# Edits to a nanobody against SoxZ

The target is SoxZ, a protein of the thiosulfate oxidation carrier complex from Alphaproteobacteria.

Target sequence: MTTIRLSVPDTAERDEIIQIRAMIQHDMESGFRVGARGEFLPRDIITRFECFYNGDQVFAADFHPGVAANPFLEFHVRATDSGSFEFVWTDQHGEVWTDTASIQVS

Starting nanobody, numbered sequentially rather than by an antibody scheme: QVQLQESGGGLVQPGGSLRLSCAASGFSISNTGLSWVRQAPGEGREWVSSISSSGSDSYYDDSVKGRFTIARDNVKNTLYLLMDSLKSDDTAVYYCTTFLYDRVLGKVQAVWGQGTQVTVSS

Modelled complex:
Amino acid sequence: MTTIRLSVPDTAERDEIIQIRAMIQHDMESGFRVGARGEFLPRDIITRFECFYNGDQVFAADFHPGVAANPFLEFHVRATDSGSFEFVWTDQHGEVWTDTASIQVS
Amino acid sequence: QVQLQESGGGLVQPGGSLRLSCAASGFSISNTGLSWVRQAPGEGREWVSSISSSGSDSYYDDSVKGRFTIARDNVKNTLYLLMDSLKSDDTAVYYCTTFLYDRVLGKVQAVWGQGTQVTVSS
């Protein structure tokens, strides 16, 4: 089971710069580890994270096999209008996990 | 094929109630956050409500807070919006939406339903 943890302020003033934190629980198996029988364990990583604010992409990151388990991101966004954030993680197989949060801007 | 289909809209008097449904097909909603967005004639799209993938967190625009309830049923693969105490200002086409990976385009894209009309008039 994949767990997503988000930190998004509930409210902001217009044009305030807010901090967003996002984490997905994922093993990030690099493909370089060896199993009990001497075989390499298959790579299984998140490759990309994207954040959309009211439909517009405001942040993106690419991940590589050296990234540790449970990757964690902090980034900043200018709060313009009340609305929603969408958070999207994509793995090397094209599997996607999404989640959402909202903000009220005054 | 990936599809969202809204239903449950209609004509209602002020103070009335409606339940909107959004049935998903071609993908499971269990891993996605989901949103309701509305558009009144001549207006831009306005975010209404969102629900987390787990269903543990629900979010509402201030204009609908306390009157609308968002819910998901992952077994039926369906999103709901329960609307109470409807006002004329709630008149709009209501859409459900999410973001999915489009394997053909190789990128994440929004998926939208066709919308369902809600009309609140006396």

All structures and binding outcomes here are computed predictions, not measurements.

1. What happens when the binder takes N31I/Y101P? Predicted affinity is lower. Before the edits, Asn31 in CDR1 lies against target Trp97 and makes a backbone hydrogen bond with target Thr98, while Tyr101 in CDR3 covers target Thr90, Gly94 and Val96. Afterward, the model cannot place the binder reliably. Proline lacks tyrosine's broad face and constrains the loop, but either edit could be responsible.

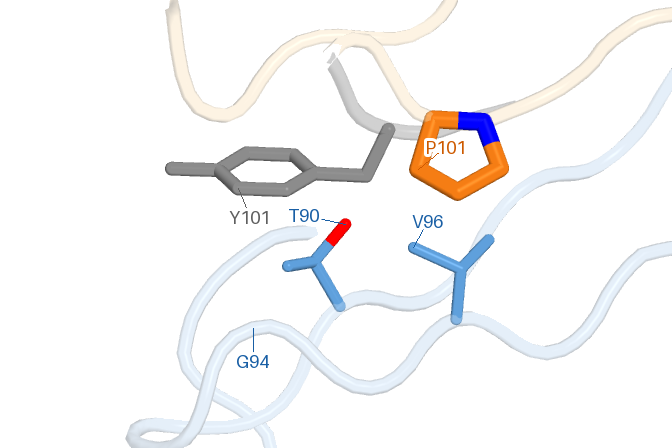
Y101P beside target Thr90, Gly94 and Val96, with the old side chain in gray, the new one in orange and target residues in blue. These views use one predicted model apiece and draw its polar contacts as dashes; the discussion ignores those that don't recur across predictions.

2. How does the starting design fare with N31S/R103S? It becomes less likely to bind, by the model. Binder Arg103 had formed a salt bridge with target Glu95 and a hydrogen bond to the backbone of target His93. Serine has neither that charge nor that reach, and at position 31 it offers target Trp97 less surface. No dependable complex emerges to show which difference matters.

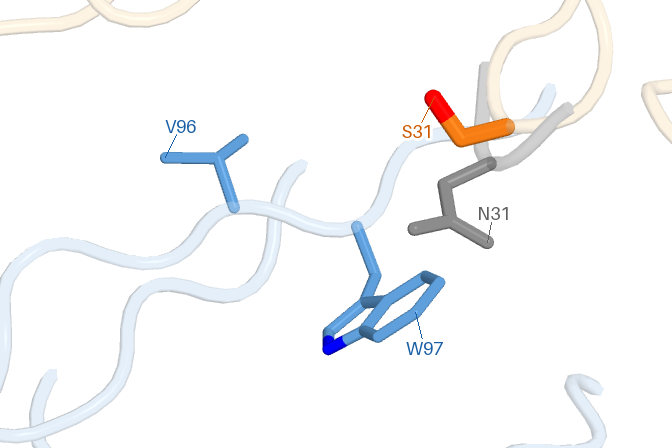
N31S near target Val96 and Trp97.

3. Suppose that CDR1 serine comes with a different partner, as N31S/G33Y? The pair lowers predicted affinity. Binder Asn31 and Gly33 both form backbone hydrogen bonds with target Thr98, holding the loop close against a strand. A tyrosine ring may be hard to fit at such close range, although the variant's placement is uncertain and this trial does not separate the edits.

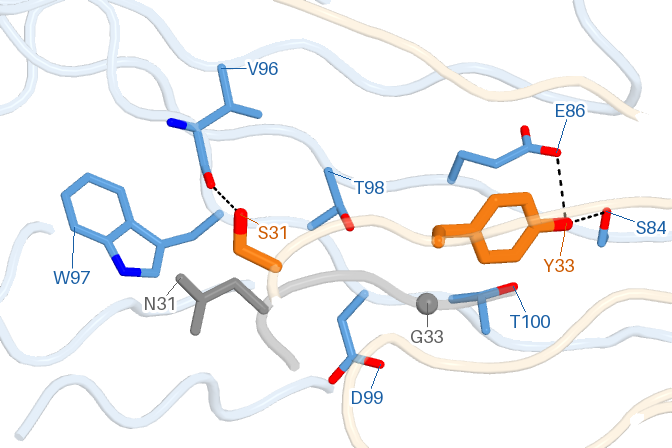
G33Y and N31S with target Ser84, Glu86 and the stretch from Val96 to Thr100.

4. What does R103L do by itself? By the model, this variant is less likely to bind. Leucine retains some of arginine's hydrocarbon character, but its side chain can neither pair with target Glu95 nor hydrogen-bond to the backbone of target His93. The binder no longer settles convincingly on SoxZ, which suggests that the starting design leans on those polar contacts.

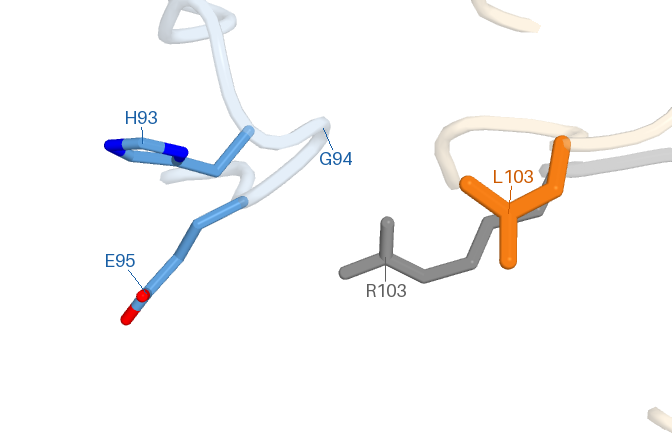
R103L beside target His93, Gly94 and Glu95.

5. What if one hydrophobic side chain replaces another, as in F99L? Predicted affinity drops. Phe99, in the binder's CDR3, rests on target Phe52, Glu86 and Val88, whereas the leucine variant gives no trustworthy arrangement. Leucine is smaller and branched, so a reasonable inference is that this patch needs the reach and flat shape of a ring as well as its hydrophobicity.

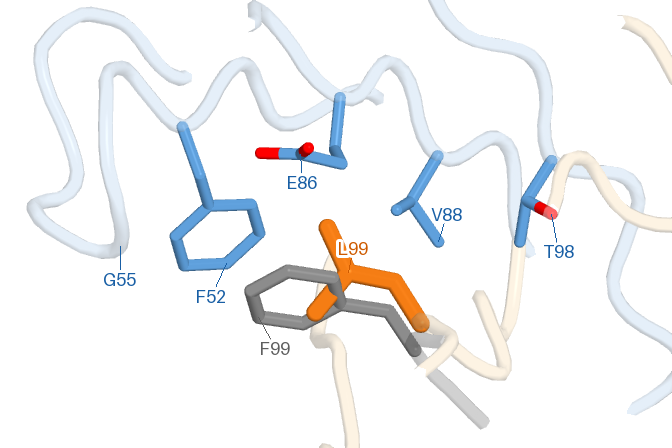
F99L, with the variant superimposed on the earlier design's pose, near target Phe52, Glu86 and Val88.

6. And if a ring goes into CDR2, with S53F? Predicted affinity is about the same. Binder Ser53 hydrogen-bonds to target Asp99 through both backbone and side chain. Phenylalanine keeps the backbone bond and trades the hydroxyl's bond for packing against target Ile4 and Asp99, while binder Thr32 loses its contact with target Thr98. Gains and losses seem to cancel, and the edit is not kept.

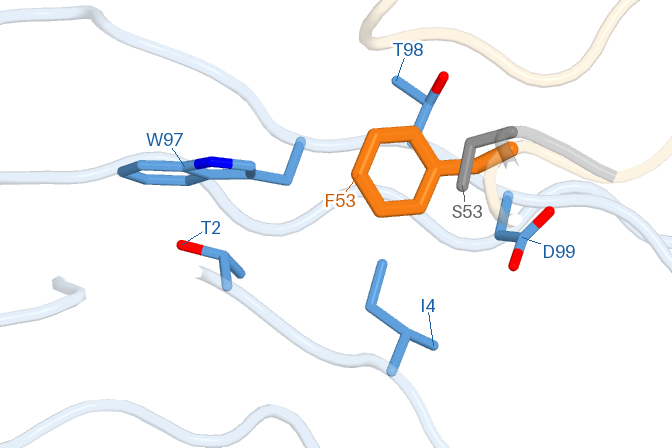
S53F with target Ile4, Thr98 and Asp99.

7. How does a polar side chain behave in CDR3, with F99N? The model rates the binder as less likely to bind. A short amide replaces the ring that lay on target Phe52, Glu86 and Val88, and the complex becomes uncertain. Leucine and asparagine differ greatly in polarity yet both fall short, which points to phenylalanine's size and shape as the useful features.

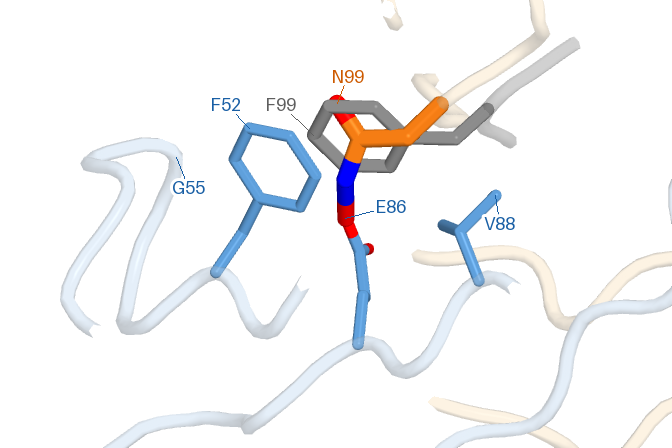
F99N facing target Phe52, Gly55, Glu86 and Val88.

8. What comes of editing CDR1 and CDR2 together, with N31I/Y59S? The result is lower predicted affinity. Binder Tyr59 had stretched over target Ala101 and Ser102, a surface serine is probably too small to cover. Isoleucine meanwhile puts a branched side chain where Asn31 met target Trp97. There is no reliable structure to inspect, and neither edit has been tried alone, so the cause stays open.

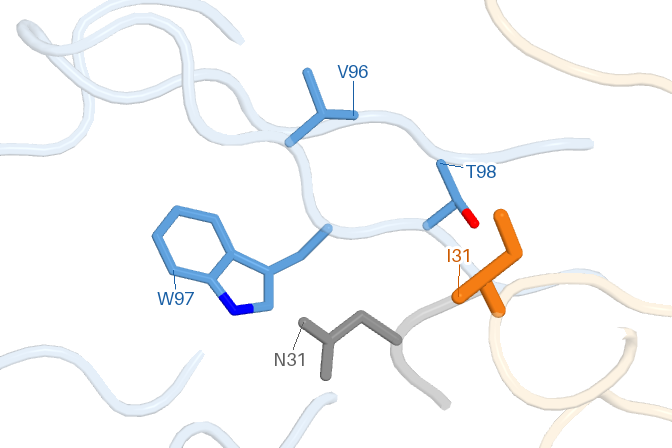
N31I alongside target Val96, Trp97 and Thr98.

9. What is the effect of G33Y with no accompanying edit? Predicted affinity is lower than for the starting design. Binder Gly33 had hydrogen-bonded to target Thr98 through its backbone, and with tyrosine the model finds no clear way to dock. This edit is therefore enough to do harm alone, plausibly because its bulk keeps CDR1 from lying against the target strand.

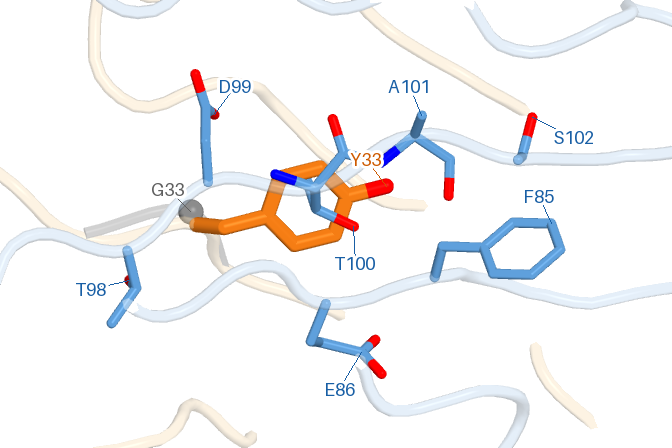
G33Y, with the variant overlaid on the earlier design's pose, among target Glu86, Thr98, Asp99 and Thr100.

10. What about a tyrosine a little further along, with S35Y? This design is less likely to bind, by the model. Binder Ser35 only grazes target Ser84, Glu86 and Thr100, and the tyrosine variant has no well-defined position on the target. Light contact need not mean spare room: the gap may be too narrow for an aromatic ring.

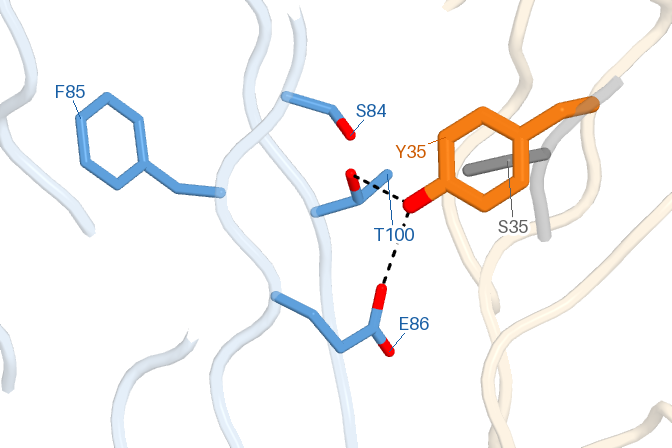
S35Y near target Ser84, Phe85, Glu86 and Thr100.

11. How do the conservative edits N31S/T98S play out? Together they lower predicted affinity. The binder's own Thr98, at the base of CDR3, only brushes the target's Thr98, while binder Asn31 leans on target Trp97. The edited complex is too uncertain to interpret, and the old contacts do not clearly explain the loss. The starting design remains the best design so far.

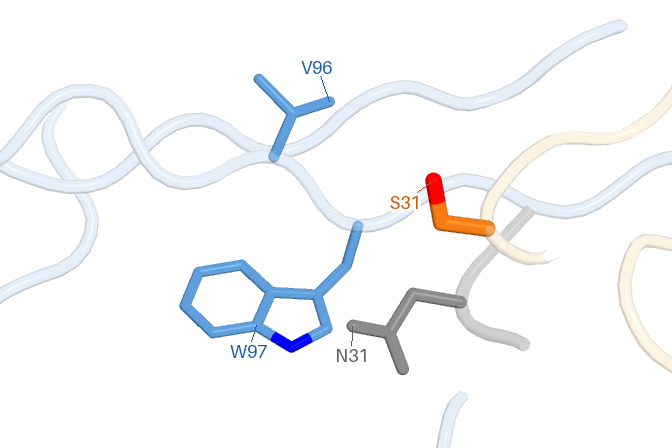
N31S next to target Val96 and Trp97.

12. What happens when CDR3 takes on a charge, with A110R? Predicted affinity is far higher. Binder Ala110 had no lasting contact with the target, whereas arginine reaches target Glu86 and forms a salt bridge. That glutamate also lies against binder Phe99, so the long, positive side chain probably secures the edge of an existing packed patch. A110R is carried forward.

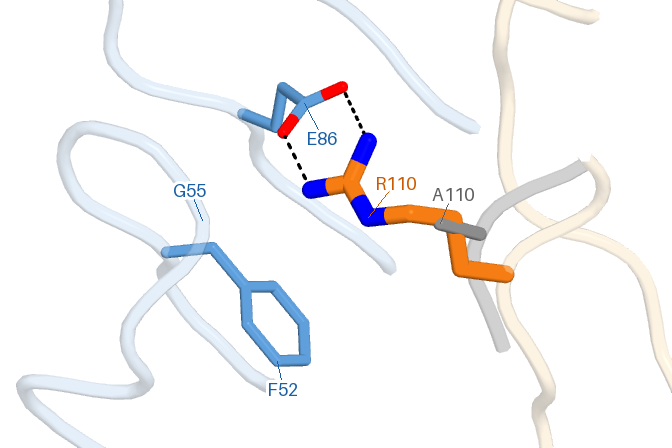
A110R with target Phe52, Gly55 and Glu86.

13. With Arg110 in place, what does G33S do? It makes the design more likely to bind, by the model. Binder Ser33 preserves glycine's backbone hydrogen bonds with target Thr98, and its hydroxyl adds bonds to that threonine and to the backbone of target Asp99. It also nestles against target Asp99 and Thr100. Serine appears small enough to fit where tyrosine did not, and G33S joins the best design so far.

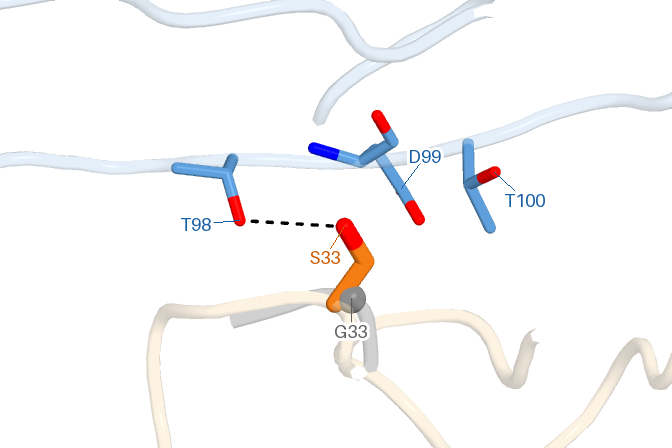
G33S against target Thr98, Asp99 and Thr100.

14. What if that polar side chain grows longer, with S33Q? Predicted affinity falls. Binder Gln33 gains a hydrogen bond to target Glu86 and touches target Thr98, Asp99 and Thr100. Its backbone still bonds to that Thr98, but the backbone-to-backbone pairing is gone, along with the bonds serine's hydroxyl made. As with tyrosine, size seems to disturb the close fit to the strand, so Ser33 stays.

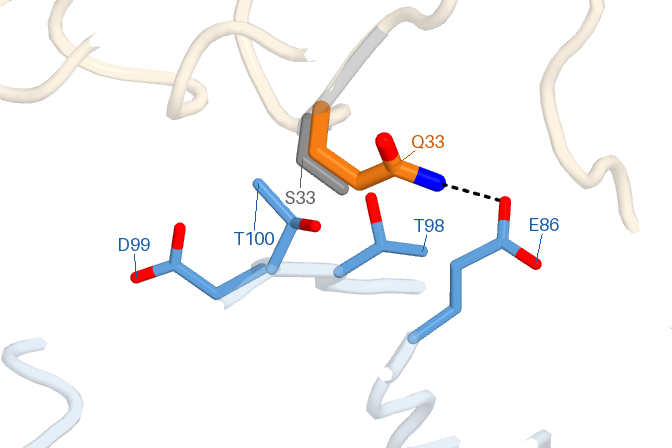
S33Q among target Glu86, Thr98, Asp99 and Thr100.

15. How does the binder respond to T32Y/V108I? Its predicted affinity is higher. Tyr32 keeps threonine's contact with target Thr98 and extends to target Val96. In CDR3, Val108 had touched target Val88 and Thr90, while Ile108 meets target Glu50, Phe52 and Val88. Both larger side chains plausibly cover the exposed strands more fully, though the gain cannot be assigned to either one. Both are carried forward.

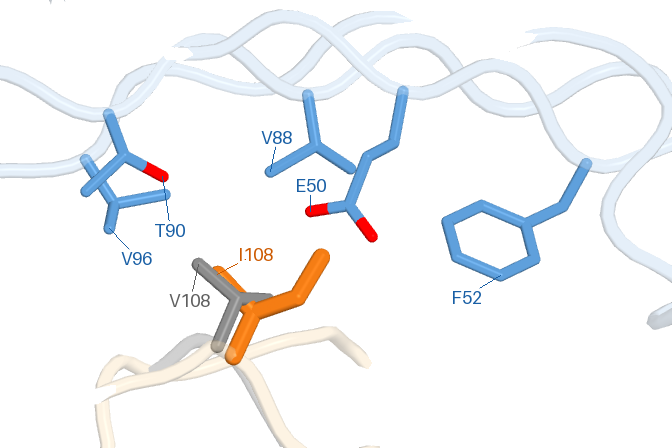
V108I with target Glu50, Phe52, Val88 and Thr90.

16. What follows from exchanging one positive residue for another, with R103K? Predicted affinity is essentially unchanged. In the best design so far, binder Arg103 still hydrogen-bonds to the backbone of target His93, but no longer shows its salt bridge to target Glu95. Lysine makes no persistent contact at all, so the remaining bond seems to contribute little here. Arginine is retained.

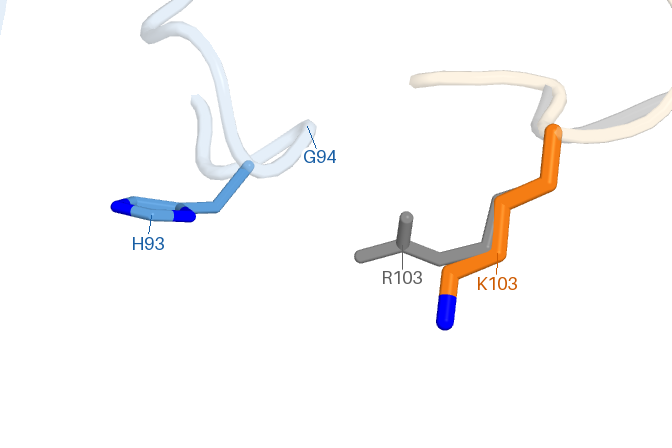
R103K near target His93 and Gly94.

17. And an aromatic residue at the same place, with R103Y? By the model, the design is about as likely to bind as before. Binder Tyr103 takes over the hydrogen bond to the backbone of target His93 and also rests on target Gly94, but the edit is not kept. Leucine was costly here in the starting design, so the contacts gained since may have made this position less important, although leucine was not retried.

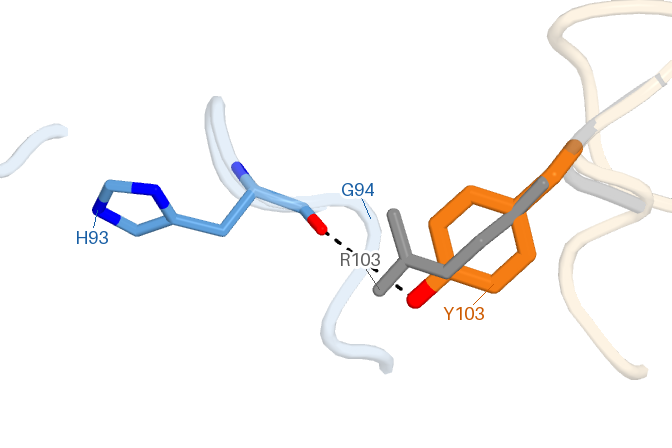
R103Y beside target His93 and Gly94.

The best design overall carries T32Y/G33S/V108I/A110R. Its interface is modelled with confidence, and its predicted affinity is far higher than that of the starting design.

Final sequence: QVQLQESGGGLVQPGGSLRLSCAASGFSISNYSLSWVRQAPGEGREWVSSISSSGSDSYYDDSVKGRFTIARDNVKNTLYLLMDSLKSDDTAVYYCTTFLYDRVLGKIQRVWGQGTQVTVSS

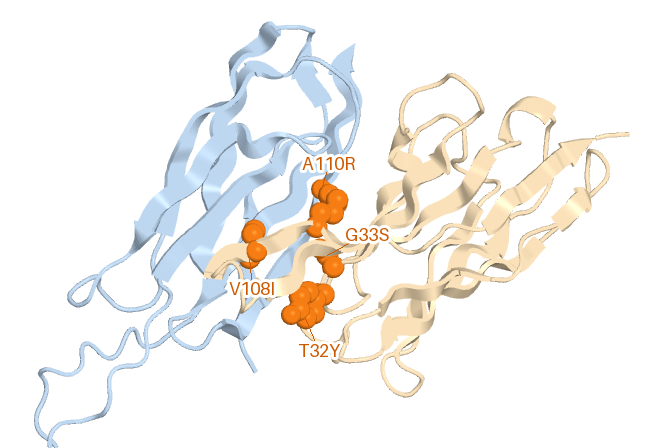
The whole final complex, with the target in pale blue, the binder in pale orange and the side chains that differ from the start as orange spheres.

So what does SoxZ want from a binder? The predictions favor a CDR3 that combines charge with hydrophobic packing on the target's strands. Arginine at binder position 110, paired with target Glu86, brings the largest predicted gain. Beside it, position 99 favors phenylalanine against target Phe52 and Val88. In CDR1, position 33 favors a small hydrogen-bonding side chain, serine, which adds contacts while preserving the backbone pairing with target Thr98.

Around these positions, binder Tyr32 and Ile108 are favored as a pair, reaching target Val96 and the patch around target Phe52 respectively. Binder Asn31, Tyr59 and Tyr101 seem worth keeping, though each was changed only alongside another edit. Binder Trp47, Ser50 and Asp62 also meet the target but were never varied. There is some freedom at binder position 53, which tolerates phenylalanine in the starting design, and at 103, which accepts lysine or tyrosine in the final one.

The predictions argue against large side chains at binder position 33, tyrosine at 35, smaller replacements for Phe99 and, at least in the starting design, leucine at 103.